# Reading the interface of a lipid-transfer protein binder

Target, non-specific lipid-transfer protein-like 1 from Syrphini: MNSQVIIEKIMEKMQAVDPAERTIFVIYQFHFTKADGTPSKSFVFDLKDLKIYEGTTDKADGEVTIIDEDFYALVSKKMSLDEYIASGKAKMSGNVSDLKKLVEKYHI

Starting binder, a 73-residue minibinder: SQVLSGEQEAALAALRARSRRRFLRRLRMLDSMLRMLGPGASFAERIAAYFHFLRQVRADAQEDEAEERRIRQ

The binder lays two helices against the target. Helix 1 runs along target Lys13, Val17, Ile24, Leu102 and Tyr106. Helix 2 covers a hydrophobic surface that includes target Tyr28, Phe30, Phe45, Phe71 and Val75, with target Lys9 and Asp98 toward its two ends. All structures and binding changes here are computed, not measured in the lab.

Each candidate edits the working design, the best so far.

## 1. Ile47 to Trp, Glu65 to Tyr

This candidate is predicted to bind less strongly than the starting design. In helix 2, Ile47 rests on target Val64 and Glu65 forms a salt bridge with target Lys9. Tryptophan may be too bulky and tyrosine lacks the charge, but no reliable pose emerges to check either idea.

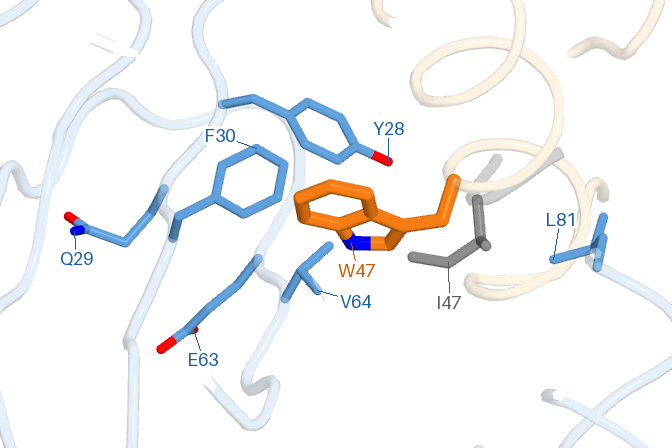
Ile47 to Trp, overlaid on the earlier pose near target Tyr28, Phe30 and Val64, with the old side chain gray, the new one orange and target residues blue. Each close-up shows one of several predicted models, with close polar atoms joined by dashes; the text counts only contacts that most of the models share.

## 2. Leu34 to Phe, Ile47 to Leu

According to the prediction, this candidate binds far worse. Leu34, in helix 1, contacts target Val26, and Ile47 contacts target Val64. Both stay hydrophobic, so shape may matter, though the new placement is too uncertain to tell.

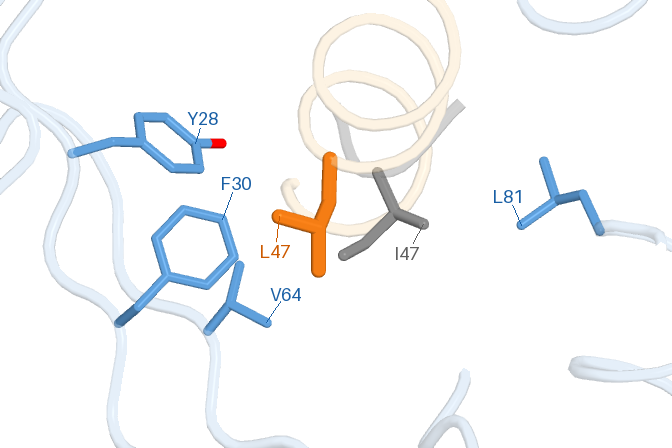
Ile47 to Leu, overlaid on the earlier pose near target Tyr28, Phe30 and Val64.

## 3. Ser42 to Gly, Asp60 to Asn

The computed verdict is an impaired binder. Ser42, in the connecting loop, grazes target Ser93, Asn95 and Val96, while Asp60 in helix 2 just reaches target Lys13. Such faint contacts do not explain the loss, and the candidate's pose is unresolved.

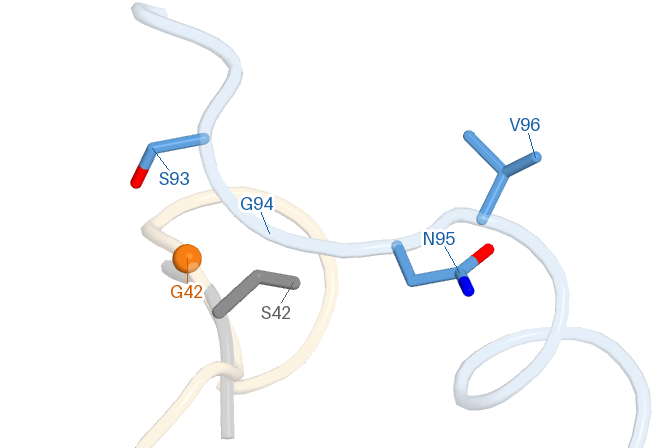
Ser42 to Gly beside target Ser93, Asn95 and Val96.

## 4. Ser42 to Ile, Arg58 to Lys

This candidate is expected to associate less readily. Arg58, in helix 2, lies against target Ile6, Val75 and Ser76, hydrogen-bonding to the serine. Lysine keeps the charge with less reach, and isoleucine makes the loop greasier. Without a dependable pose, neither can be singled out.

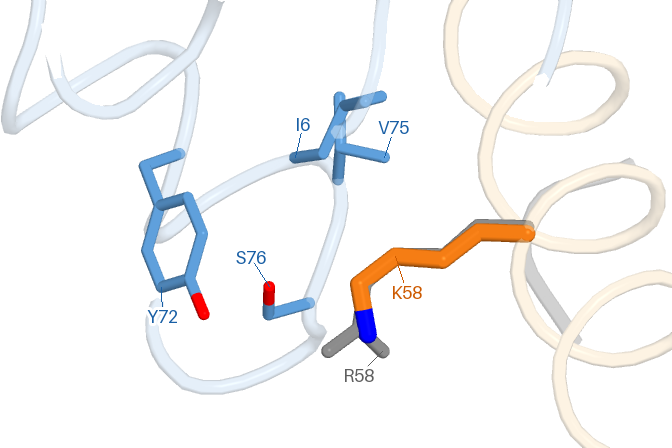
Arg58 to Lys near target Ile6, Val75 and Ser76.

## 5. Leu27 to Ala, Ser42 to Asp

With these edits, we expect much looser binding. Leu27, in helix 1, nestles against target Ile24 and Leu47. Alanine could leave a gap there, and Asp42 adds charge to the loop, but no trustworthy pose shows the consequences.

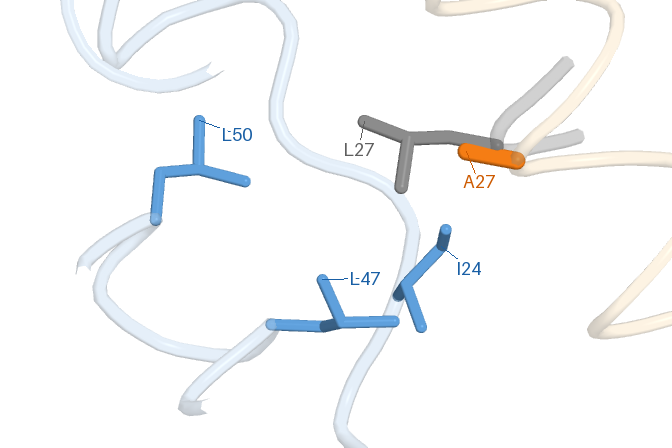
Leu27 to Ala near target Ile24, Leu47 and Leu50.

## 6. Arg20 to Trp, Ala61 to Ile

Predicted binding deteriorates. Arg20, in helix 1, touches target Ala16 and Val17 and pairs with target Glu21, a salt bridge tryptophan cannot make. Ala61, in helix 2, only brushes target Lys13. The new contacts are uncertain, and the starting binder remains the working design.

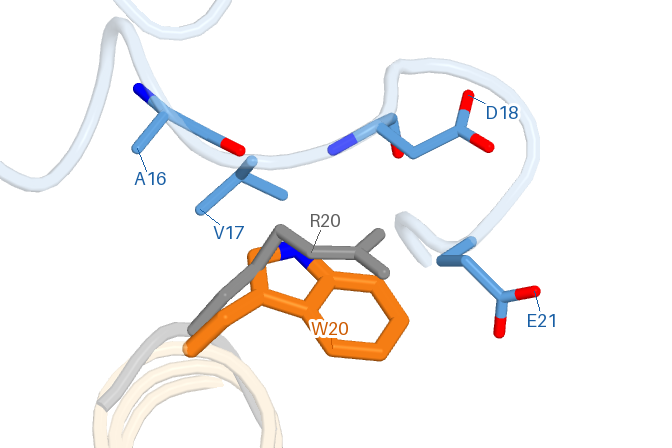
Arg20 to Trp beside target Ala16, Val17 and Glu21.

## 7. Met36 to Glu, Phe43 to Pro

This candidate is predicted to bind far more strongly. Met36, in helix 1, lies against target Lys101, Leu102, Lys105 and Tyr106. Glutamate instead forms a salt bridge with Lys105 and a hydrogen bond to Tyr106, plausibly a better match for this lysine-rich edge.

At the start of helix 2, Pro43 gives up phenylalanine's contacts with target Val64 and Ala90 and only skims the target. Proline often suits a helix's first turn, so either edit could contribute. Both enter the working design.

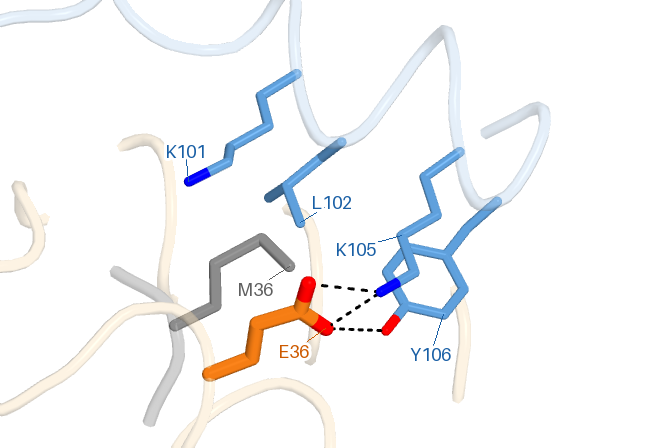
Met36 to Glu among target Lys101, Leu102, Lys105 and Tyr106.

## 8. Leu54 to Val, Ala61 to Asp

The prediction puts binding far below the working design's. In helix 2, Leu54 reaches target Ile10, Phe45, Phe71 and Val75, whereas the shorter valine misses both aromatic rings. Asp61 trades contact with target Lys9 for a salt bridge to target Lys13, which loses its hydrogen bond to binder Ser19. The new bridge seemingly cannot offset these losses.

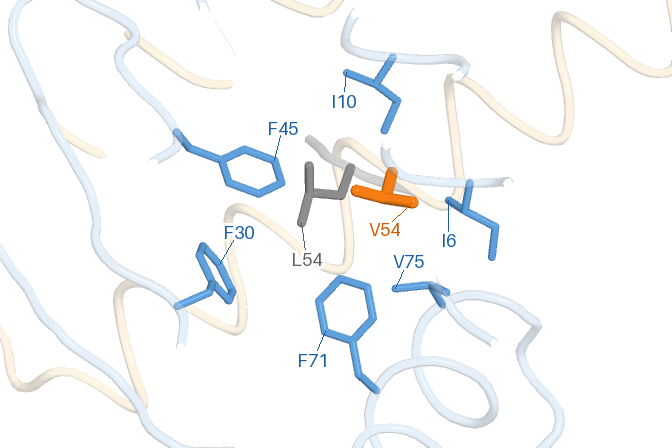
Leu54 to Val amid target Ile10, Phe45, Phe71 and Val75.

## 9. Ala44 to Leu, Glu65 to Gln

The modelled result is a severely impaired binder. In helix 2, Ala44 sits against target Leu99, where leucine may not fit, and glutamine removes the charge that pairs with target Lys9. Both explanations are tentative, since no convincing pose is found.

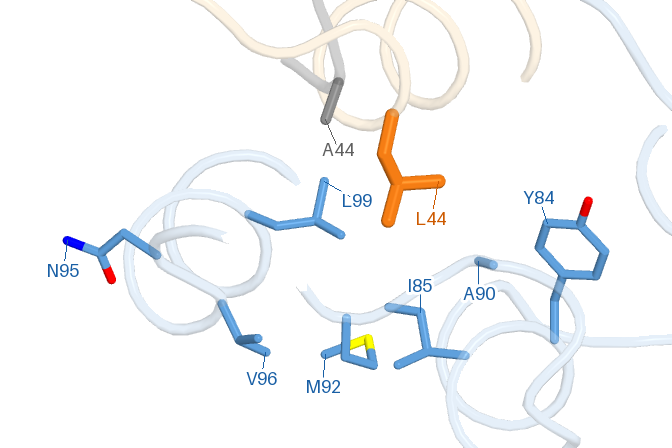
Ala44 to Leu near target Met92, Val96 and Leu99.

## 10. Leu37 to Glu, Glu45 to Asp

This candidate is predicted to associate far less readily. Leu37 in helix 1 and Glu45 in helix 2 both touch target Leu102, and Glu45 sits close to the like-charged target Asp98. The edits put charge on a hydrophobic contact while retaining the acid near Asp98, a plausible penalty, although the pose is undetermined.

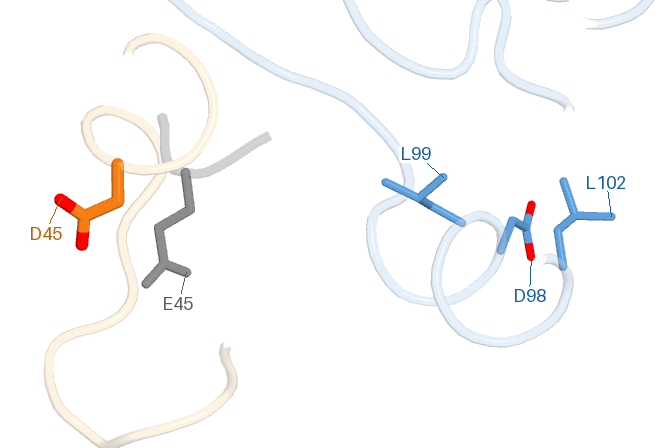
Glu45 to Asp near target Asp98, Leu99 and Leu102.

## 11. Glu45 to Arg, Gln62 to Asn

Here we expect looser binding. Arg45 removes the repulsion with target Asp98 but touches it without forming a salt bridge, and loses target Leu102. Further along helix 2, Asn62 turns a glancing contact with target Lys9 into a hydrogen bond. These contacts do not clearly explain the decline, and neither edit is kept.

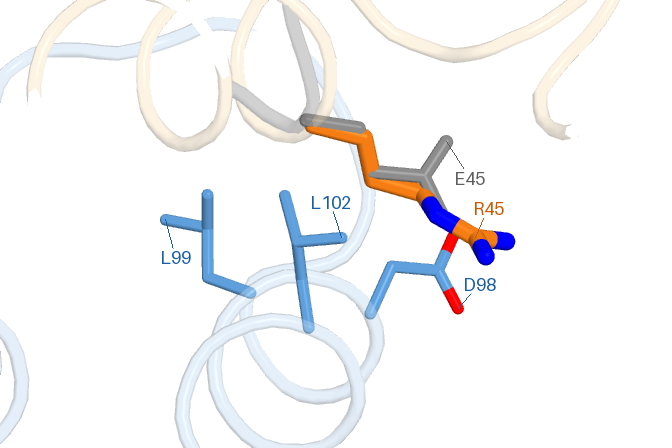
Glu45 to Arg near target Asp98, Leu99 and Leu102.

## 12. Tyr50 to Phe

Modelled binding improves. This helix 2 ring keeps its contacts with target Tyr28, Phe30, Phe45 and Leu47, while losing target Val26. The edit removes only a hydroxyl, suggesting that this polar group is unwelcome in such hydrophobic surroundings. Phe50 joins the working design.

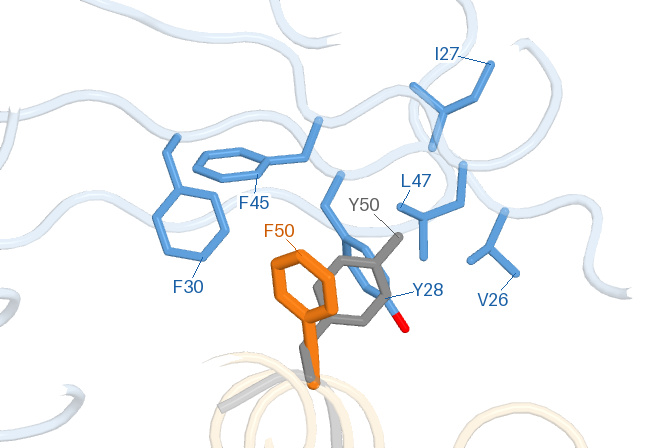
Tyr50 to Phe among target Tyr28, Phe30, Phe45 and Leu47.

## 13. Glu45 to Ala, Gln56 to Glu

This candidate is predicted to bind more strongly. Ala45 removes the like charge beside target Asp98 and adds contact with target Leu99, while binder Ser42 gains hydrogen bonds to Asp98. Also in helix 2, Gln56 has no lasting partner, but Glu56 forms a salt bridge with target Lys77. Either change could account for the gain, and both carry forward.

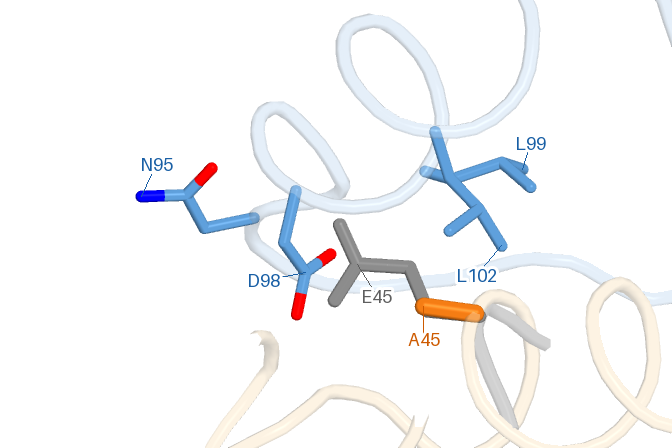
Glu45 to Ala beside target Asp98 and Leu99.

## 14. Met33 to Ile, Arg55 to Lys

According to the prediction, binding is about the same. In helix 1, Ile33 keeps methionine's contact with target Tyr106 but loses target Leu102. In helix 2, Lys55 drops arginine's hydrogen bonds to the backbone of target Leu74 and Met79 and gains contact with target Ile108. The changes may be minor or may cancel, and the working design stays as it is.

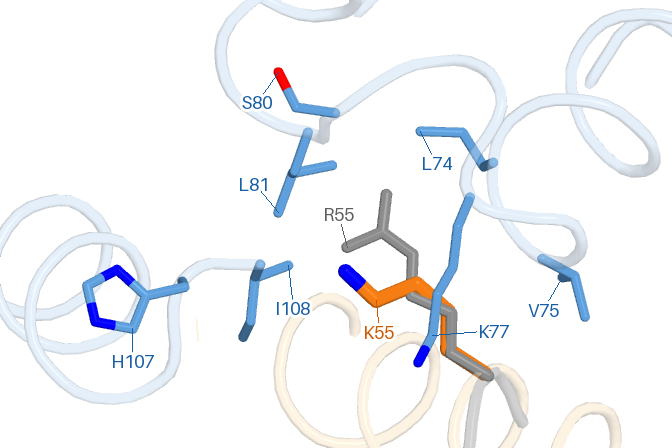
Arg55 to Lys near target Leu74, Val75, Lys77 and Ile108.

## 15. Met29 to Arg, Asp31 to Trp

The computed verdict is a poorer binder. In helix 1, position 29 has no stable target contact before or after, and Trp31 adds target Phe25 to the existing contact with target Ile24. Elsewhere, binder Ser19 loses its hydrogen bond to target Lys13, and binder Leu54 loses target Phe45, which may outweigh the gain. The edits are dropped.

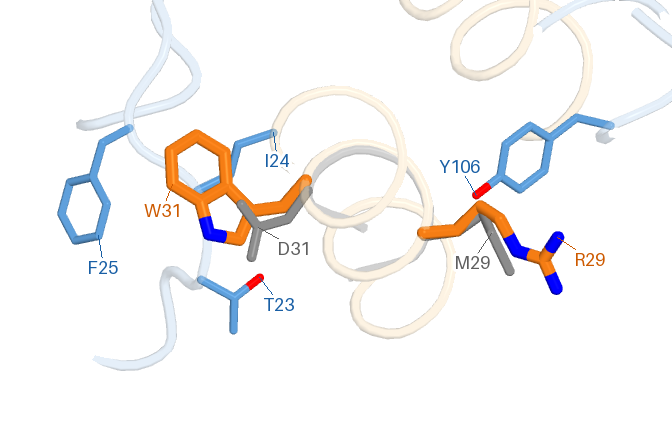
Asp31 to Trp and Met29 to Arg, with target Thr23, Ile24, Phe25 and Tyr106.

## 16. Pro43 to Leu, Arg58 to Tyr

This candidate is expected to associate more readily. Leu43 grazes target Gly62 and Glu63, where proline has no consistent partner. Tyr58 gives up arginine's hydrogen bond to target Ser76 but keeps contact with it, Ile6 and Val75, and adds target Lys9. A neutral ring may suit this partly hydrophobic patch beside a lysine. Binder Arg46 also gains a hydrogen bond to the backbone of target Asp61. The edits' effects cannot be separated, and both are kept.

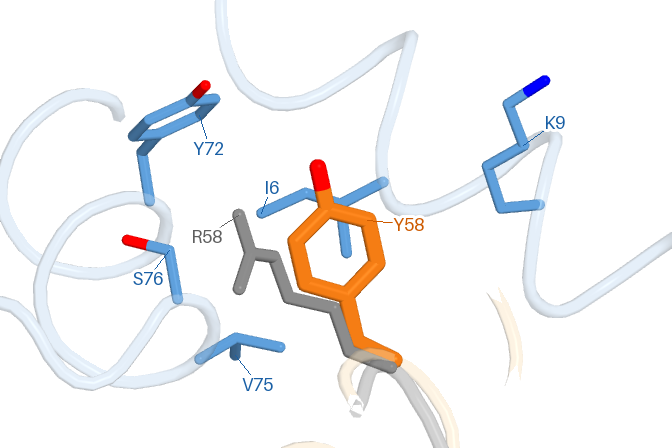
Arg58 to Tyr beside target Ile6, Lys9, Val75 and Ser76.

## The resulting design

Candidate 16 is the best overall, with a confidently modelled interface and far better predicted binding than the start. It carries the new residues Glu36, Leu43, Ala45, Phe50, Glu56 and Tyr58.

Final binder: SQVLSGEQEAALAALRARSRRRFLRRLRMLDSMLRELGPGASLAARIAAFFHFLREVYADAQEDEAEERRIRQ

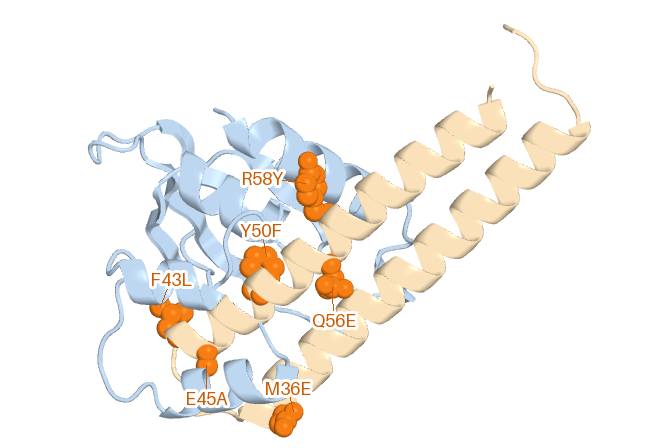
The whole final complex, with the target pale blue, the binder pale orange and side chains that differ from the start as orange spheres.

## What this target wants

The predictions favor a hydrophobic center on binder helix 2, where Ile47, Phe50, Phe51 and Leu54 cover the target's aromatic surface and Tyr58 extends toward target Ile6. Helix 1 adds nonpolar contacts through Phe23, Leu27, Met33 and Leu37. Around this center, they favor acids facing target lysines: binder Glu36 with Lys105, Glu56 with Lys77, and Asp64 and Glu65 with Lys13 and Lys9. Binder positions 44 and 45 appear to suit small, uncharged side chains.

The predictions discourage a hydroxyl on the ring at binder position 50, shortening Leu27 or Leu54, reshaping Ile47, charging position 37 or 45, and neutralizing Glu65. Only the preference at position 50 rests on an isolated edit; the others are inferred from paired edits and modelled contacts.